# A helical minibinder against a Paenibacillus DUF309 protein

## The starting design

The starting design is a 74-residue minibinder that lays two helices against a DUF309 domain-containing protein from Paenibacillus.

Target sequence: MIDYPEPYLDYLIEFHVTRDYFECHEILEEYWKEQGPQDPLSHTWVGLIQIAVGQYHHRRRNVQGALKMFSQALNRLKLDHLELLGLDGSALIGIVAEKRRQLEEEGAGAAAFSDFNLPIRDASLLGKCFAKGEQIQAAWGMPSRLEEAKLIHRHTLRDRSDVIAARLAAAAARKGHSNR

Starting binder: QSDEDLIDFVDIAKAKLYDIMHPIIKKLQKIIKELKEEGEEENKEEIERLEEILDDIKNGLDNAYFELIELMYQ

Modelled complex:
Amino acid sequence: MIDYPEPYLDYLIEFHVTRDYFECHEILEEYWKEQGPQDPLSHTWVGLIQIAVGQYHHRRRNVQGALKMFSQALNRLKLDHLELLGLDGSALIGIVAEKRRQLEEEGAGAAAFSDFNLPIRDASLLGKCFAKGEQIQAAWGMPSRLEEAKLIHRHTLRDRSDVIAARLAAAAARKGHSNR
Amino acid sequence: QSDEDLIDFVDIAKAKLYDIMHPIIKKLQKIIKELKEEGEEENKEEIERLEEILDDIKNGLDNAYFELIELMYQ
Repeated sequence: MIDYPEPYLDYLIEFHVTRDYFECHEILEEYWKEQGPQDPLSHTWVGLIQIAVGQYHHRRRNVQGALKMFSQALNRLKLDHLELLGLDGSALIGIVAEKRRQLEEEGAGAAAFSDFNLPIRDASLLGKCFAKGEQIQAAWGMPSRLEEAKLIHRHTLRDRSDVIAARLAAAAARKGHSNR
Repeated sequence: QSDEDLIDFVDIAKAKLYDIMHPIIKKLQKIIKELKEEGEEENKEEIERLEEILDDIKNGLDNAYFELIELMYQ
């Protein structure tokens, strides 16, 4: 049985069920920080984060931001790492490359946003995601509702003062600990 | 160790960016809401202008936010 990290399952669920691409980034970035630079998958986690941030920017009609994220993701994604994570690596790289190409060639006004699914090859990975809730399988792959301002503008509409305070406290604690 | 210092800097910079920008965004949203309540058709041009400004500010904030994060990902 392959043991996938819990934050990776949560990232996949947000990406495919809620389409909350900003939350995808928050979840996996927190995990990436916890693993540190010794994690052999460090760059691949960042590549997956950048796929989600690319979608976040594109859905908000920030074509420049989307193009930058997909380009950086392509530089970080490695086929063998994606296969270890239960994905069809060549299919995913192909999808992201096509997103970048469309944004480059169609420019600011031409490339329409669409959701896509990460190509999951390992059926046990899907099963672990579906096991986390009753409605997950039924809702898997449903497109964004573009009229949902709460979802699309979640980052800028949401009060994040408690999250910001926790991050500042954590940073201050590391600084005090390092001074010993 | 320098990696931890960079992560700390980015986290603090992100927090400060939001502390400054969030109240400005909320105030603009409130102004737009009030104009709509007064008379959406009568105030249409001002609402559209302010919504465009608000969108520009939000996109600039998002761009700056993720550029700061890119420093960590090196």

On binder helix 2, Phe66 sits among the target's Phe22, His25, Val53, Tyr56 and His57, while the binder's Tyr73 rests against target Trp32, Val46 and Ile49. Acidic side chains along this helix pair with target Arg60, Lys68 and Arg76. Helix 1 forms salt bridges to target Glu29, Lys33 and Arg174.

All structures and outcomes here are computed, and none has been checked by experiment. Each variant is built on, and compared with, the best design so far, called the reference.

## D62H

D62H is predicted to diminish binding sharply. The binder's Asp62 packs and hydrogen-bonds with target Tyr56 and forms a salt bridge to target Arg60. With histidine, which is larger and lacks the negative charge, the binder cannot be placed reliably.

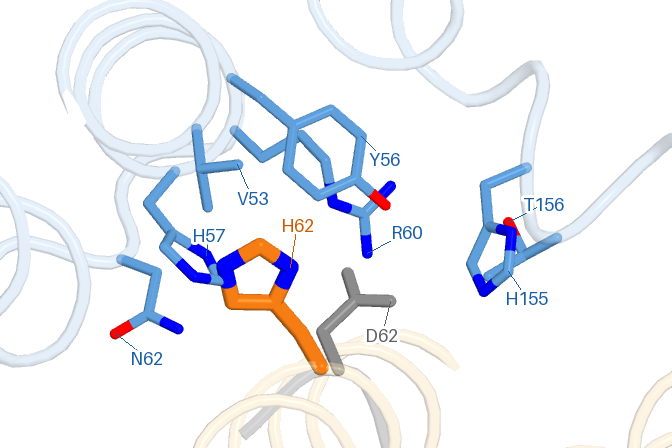
D62H laid onto the reference pose, with the old side chain gray, the new one orange, and target residues including Tyr56 and Arg60 blue. The close-ups each come from a single predicted structure, whose polar contacts are dashed; a bond that most other predictions lack is treated as absent in the text.

## K58M

K58M outperforms the start in silico and becomes the reference. The binder's Lys58 lies against target Thr156; methionine keeps that contact and also reaches target His153. An uncharged, flexible chain probably packs more comfortably here.

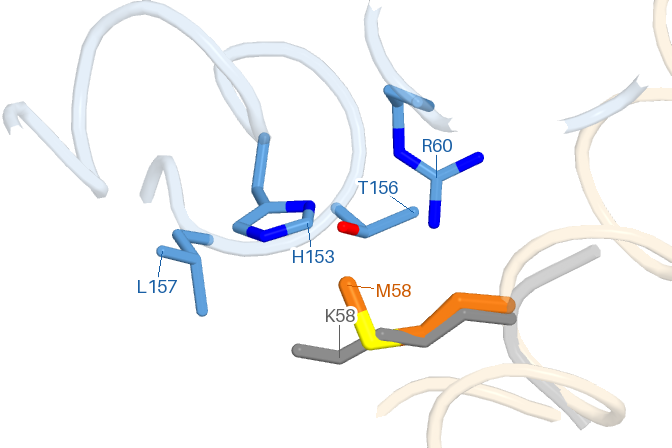
K58M beside target Arg60, His153, Thr156 and Leu157.

## L61F

With L61F, predicted binding is essentially unchanged, so leucine stays. The binder's Leu61 touches target Thr156, and the larger ring adds target His155. Elsewhere, binder Glu70 loses its salt bridge to target Arg76.

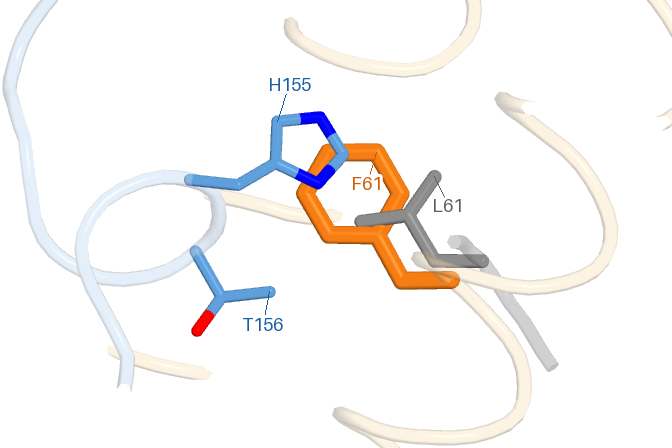
L61F with target His155 and Thr156.

## N59L

N59L performs on a par with the reference in silico and is not kept. Leucine preserves the packing of binder Asn59 against target Asn62 but cannot hydrogen-bond to target Arg60. That bond may be dispensable, or offset by new packing from binder Ile7 and Ile69.

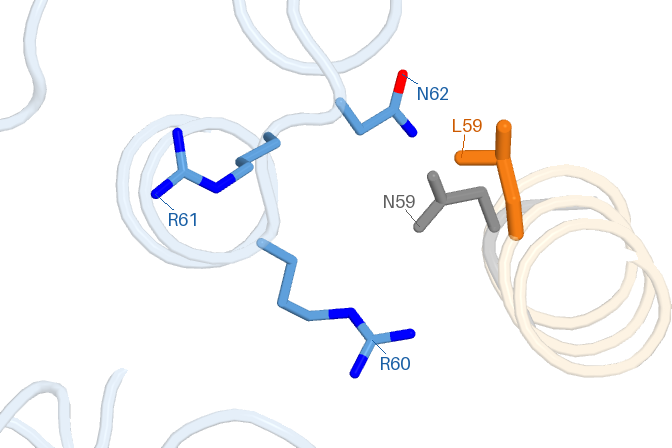
N59L near target Arg60, Arg61 and Asn62.

## Y73R

Predicted binding is greatly reduced by Y73R. The binder's Tyr73 sets its ring against target Trp32, Val46 and Ile49 and hydrogen-bonds to target Glu29. Arginine yields no dependable binding arrangement, probably because a charged chain is a poor substitute for a ring on this hydrophobic patch.

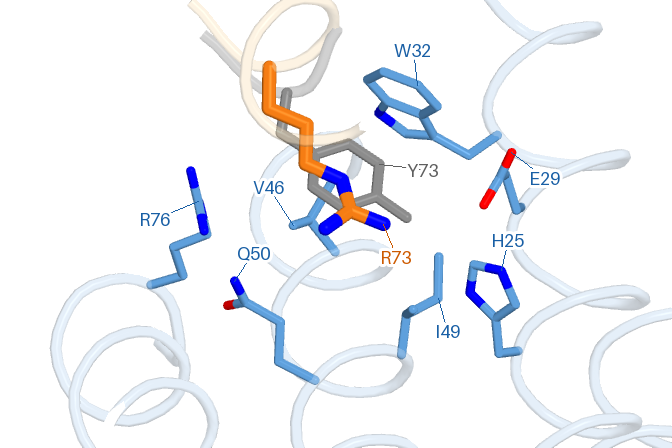
Y73R among target Glu29, Trp32, Val46 and Ile49.

## D62I

D62I underperforms severely in silico. Isoleucine can neither hydrogen-bond to target Tyr56 nor pair with target Arg60 as aspartate does, and the binder's placement becomes uncertain. Together with D62H, this suggests that the site favors a small acidic side chain.

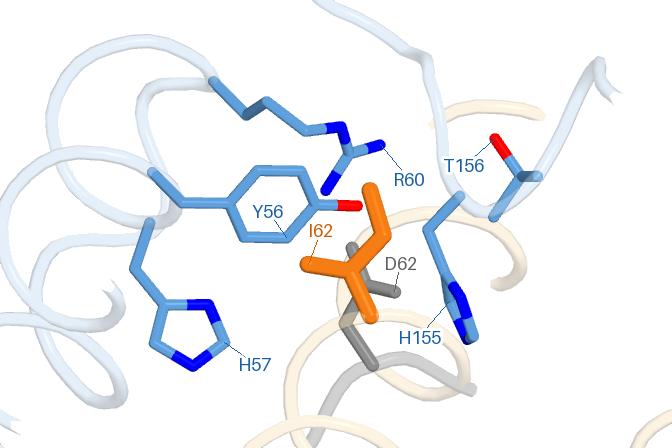
D62I laid onto the reference pose, near target Tyr56, His57 and Arg60.

## I69E

I69E is predicted to boost binding and joins K58M in the reference. The binder's Ile69 only grazes target His25 and Glu29, whereas glutamate packs against that histidine and hydrogen-bonds to it. This gain apparently outweighs the like charge of target Glu29 nearby. Helix 1 also adjusts, with binder Ile7 gaining target Trp32 and binder Ala15 losing its packing against target Ile164.

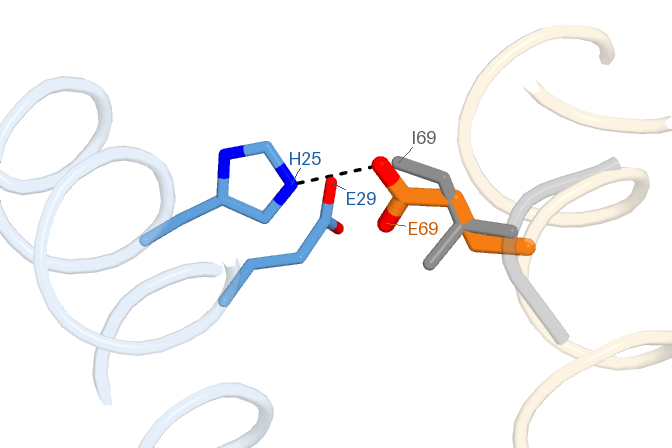
I69E with target His25 and Glu29.

## I12M

I12M leaves predicted binding about where it was and is set aside. The binder's Ile12 rests on target Ala171, while methionine finds no lasting partner, so this contact seems to contribute little.

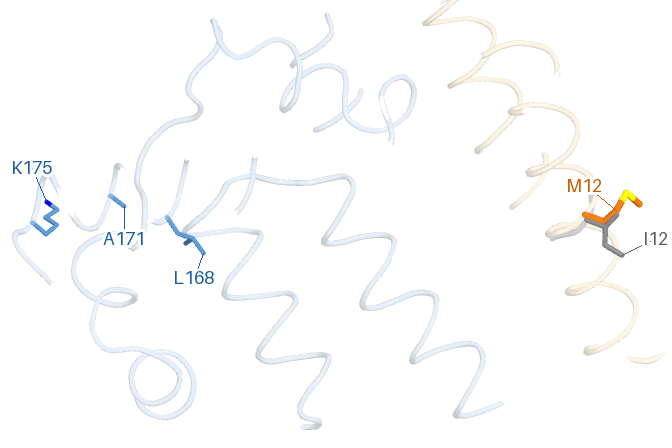
I12M near target Leu168, Ala171 and Lys175.

## K14F

K14F is predicted to diminish binding substantially. The binder's Lys14 forms a salt bridge to target Glu29, despite lying near the positive target residues Lys33 and Arg167. Phenylalanine holds no contact, the binder shifts, and helix 1 loses packing against target Ile164, Leu168 and Ala171. The charge pair may help keep this helix in position.

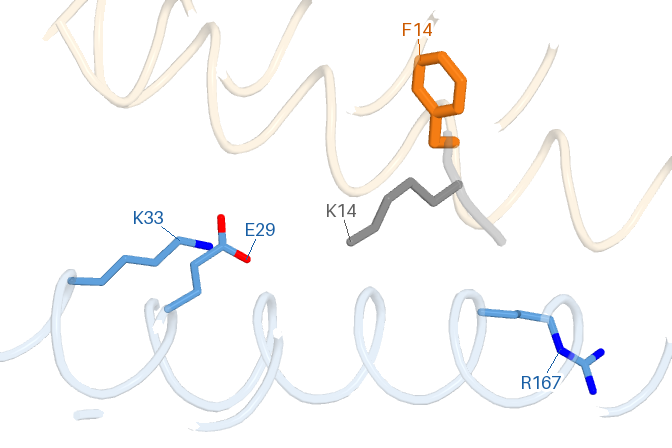
K14F with target Glu29, Lys33 and Arg167.

## D62P, F66Q and E69M

Combining D62P, F66Q and E69M greatly reduces predicted binding. No convincing complex emerges. The mutations remove the acids facing target Arg60 and His25, along with the ring of binder Phe66, and proline may also distort helix 2. This variant cannot apportion the damage.

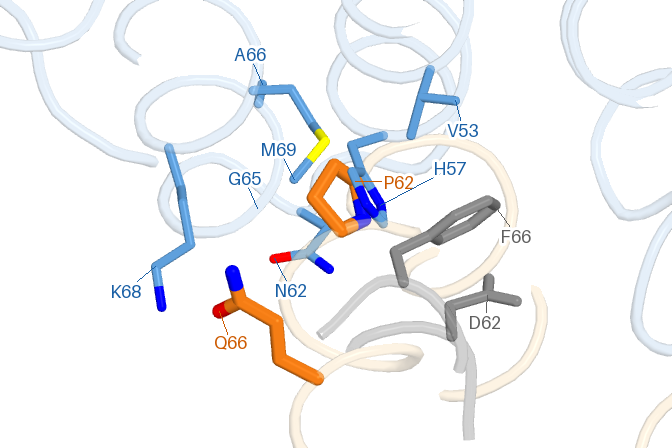
F66Q and D62P laid onto the reference pose, near target Val53, His57, Asn62 and Met69.

## F66I

F66I underperforms the reference in silico. The binder's Phe66 contacts target Phe22, His25, Val53, Tyr56 and His57. Isoleucine keeps only the last of these and instead meets target Gly65, Lys68 and Met69. Hydrophobicity alone seems insufficient, as this largely aromatic pocket probably prefers a broad, flat ring.

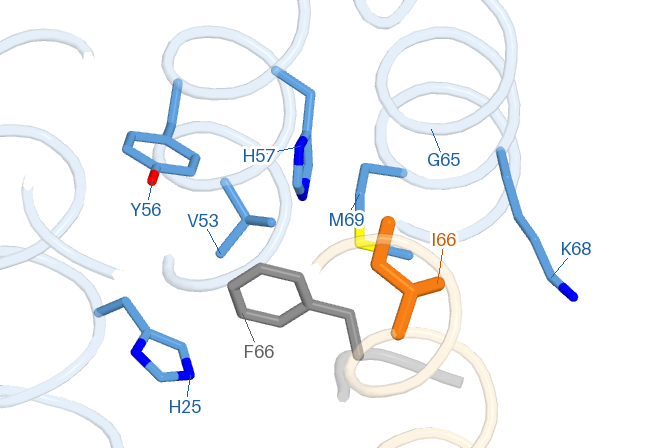
F66I among target His25, Val53, Tyr56, His57 and Met69.

## S2F, H22E and F66Q

Predicted binding is reduced when S2F, H22E and F66Q come together. The binder's new Phe2 reaches target Trp32, Gly36 and Pro37, where serine had no stable contact, and binder position 22 loses its faint touch on the target. Binder Gln66 hydrogen-bonds to target His57 and meets target Met69 but gives up the ring's packing. That loss is a plausible cause, given F66I, though it is not isolated here.

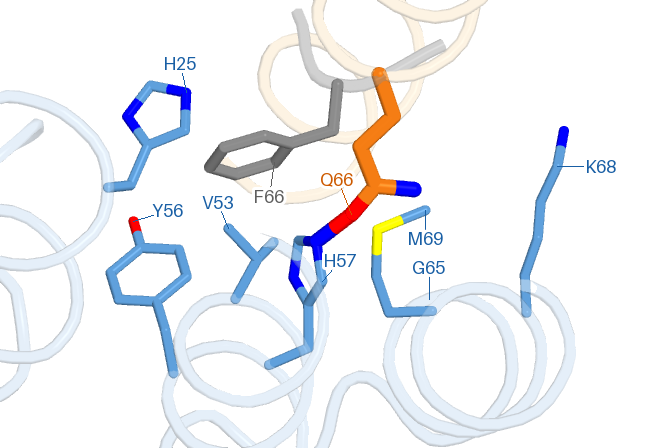
F66Q among target Val53, Tyr56, His57 and Met69.

## E67P

E67P makes no clear difference to predicted binding and is not retained. The binder's Glu67 forms a salt bridge to target Lys68, which proline hardly reaches. Binder Glu70 takes over that pairing, leaving target Gln50 and Arg76. This may compensate, although the contacts do not explain why the helix tolerates proline.

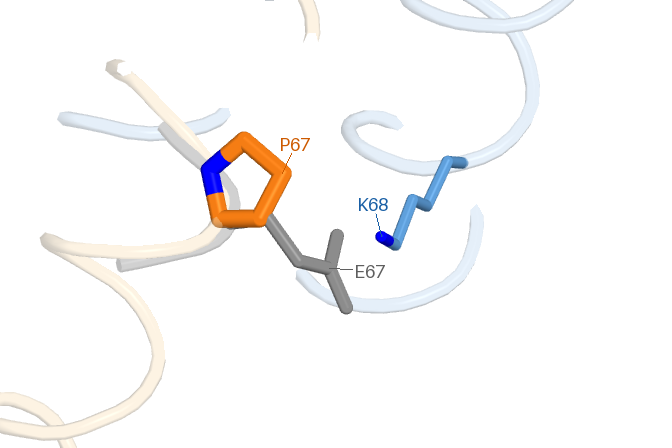
E67P beside target Lys68.

## E69M

On its own, E69M underperforms by a wide margin in silico. Methionine still packs against target His25 and removes the like-charge contact with target Glu29, but it loses the hydrogen bond made by binder Glu69. Contacts along helix 1 also rearrange. Since both isoleucine and methionine trail glutamate, the polar bond is probably what matters.

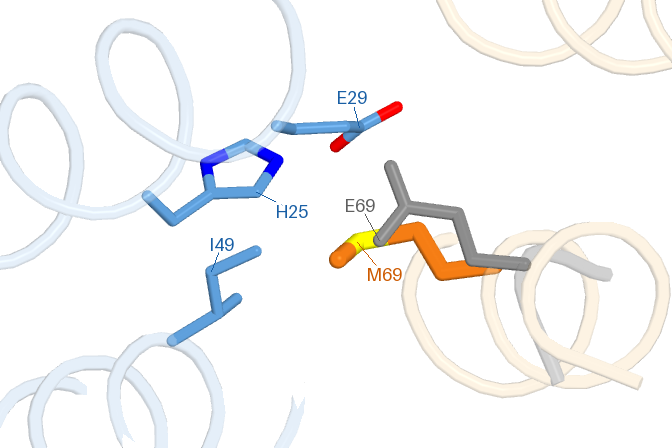
E69M with target His25, Glu29 and Ile49.

## D3H, L61F and E67D

Together, D3H, L61F and E67D improve predicted binding, and all three enter the reference. The binder's His3 settles against target Trp32 and Pro37, where aspartate had no regular partner. Binder Phe61 loses leucine's contact with target Thr156, and binder Asp67 keeps the salt bridge to target Lys68 without the packing. L61F was neutral on an earlier reference, so the histidine is an appealing explanation, but no variant tests it alone.

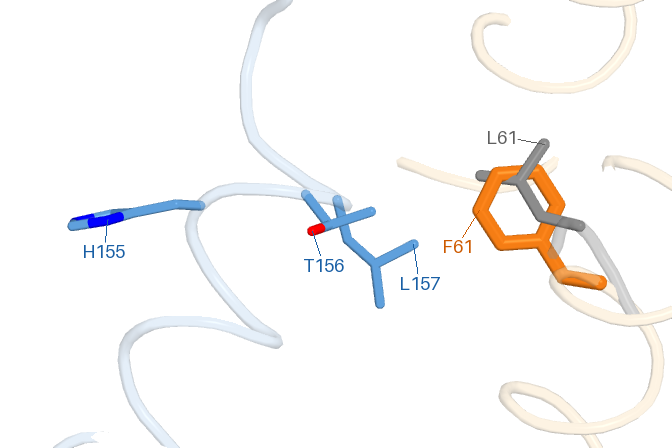
L61F near target His155, Thr156 and Leu157.

## A15G

Predicted binding is effectively unchanged by A15G, and alanine stays. Either residue at binder position 15 merely brushes target Ile164, so removing the methyl group appears to cost the interface little.

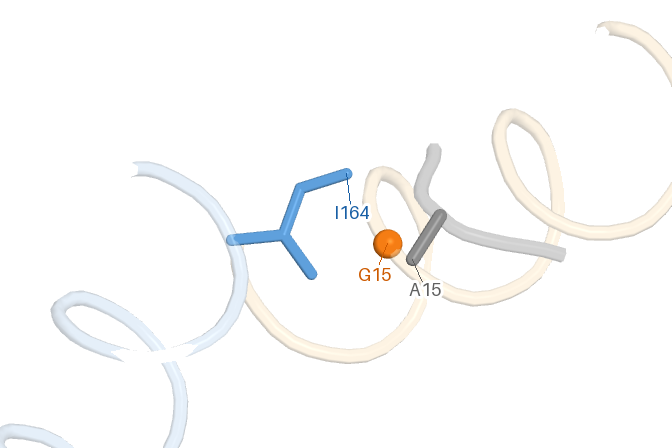
A15G beside target Ile164.

## K14L, N63E and Y73R

The variant carrying K14L, N63E and Y73R underperforms heavily in silico. It has no trustworthy docked position. It removes binder Lys14 and Tyr73, both partners of target Glu29, and replaces binder Asn63, which hydrogen-bonds to target Asn62. Y73R was very damaging alone and could suffice, but the others may contribute.

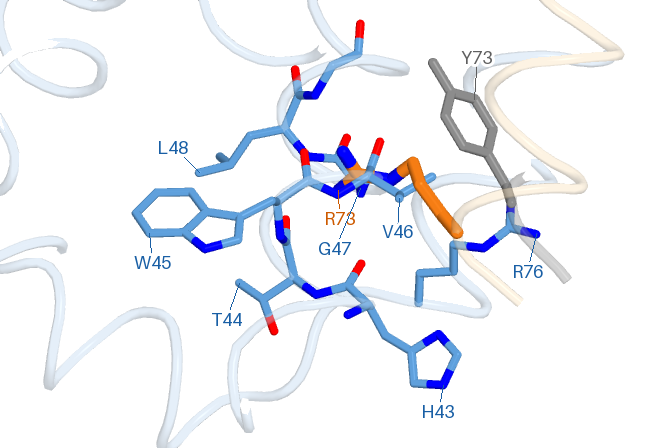
Y73R laid onto the reference pose, near target His43, Val46, Ile49 and Arg76.

## H3D, I7K and E70S

H3D, I7K and E70S are jointly predicted to diminish binding. Binder positions 3 and 7 stop packing on the patch formed by target Trp32, Lys33 and Pro37, and binder Ser70 loses glutamate's links to target Gln50 and Arg76. Binder Met72 and Tyr73 also lose contact with target Glu29. Because the same Glu70 links vanish without penalty in E67P, the lost packing is a reasonable suspect, though the effects cannot be separated.

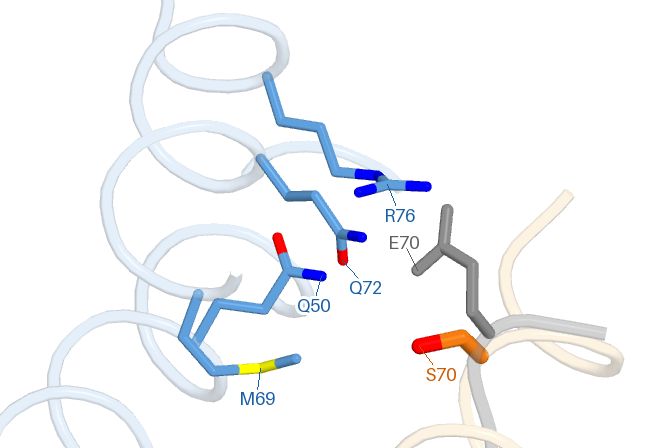
E70S with target Gln50, Met69, Gln72 and Arg76.

## The best design

The best design carries D3H, K58M, L61F, E67D and I69E. It far outperforms the start in silico, and its interface is predicted with confidence.

Final binder: QSHEDLIDFVDIAKAKLYDIMHPIIKKLQKIIKELKEEGEEENKEEIERLEEILDDIMNGFDNAYFDLEELMYQ

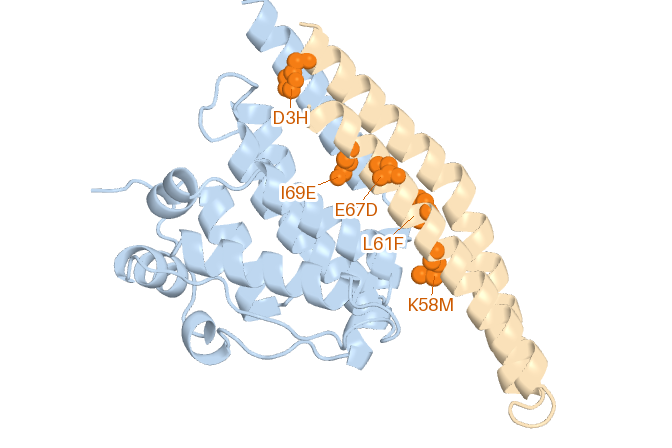
The final complex, with the target pale blue, the binder pale orange, and side chains that differ from the start as orange spheres.

## What this target wants from a binder

The predictions favor two aromatic anchors on binder helix 2: Phe66 in the target pocket lined by Phe22, His25 and Tyr56, and Tyr73 on the target patch of Trp32, Val46 and Ile49. They also favor well-matched polar partners: binder Asp62 for target Tyr56 and Arg60, binder Glu69 for target His25, and binder Lys14 for target Glu29.

Around this core, methionine is preferred to lysine at binder position 58. Packing by binder His3 and Ile7 against target Trp32 looks helpful, although that evidence comes from combined mutations. Binder positions 12, 15, 59, 61 and 67 tolerate the single substitutions tried.

The predictions argue against replacing the binder's charges at 14, 62 or 69 with hydrophobic side chains, putting histidine at 62, removing the ring at 66, or placing arginine at 73.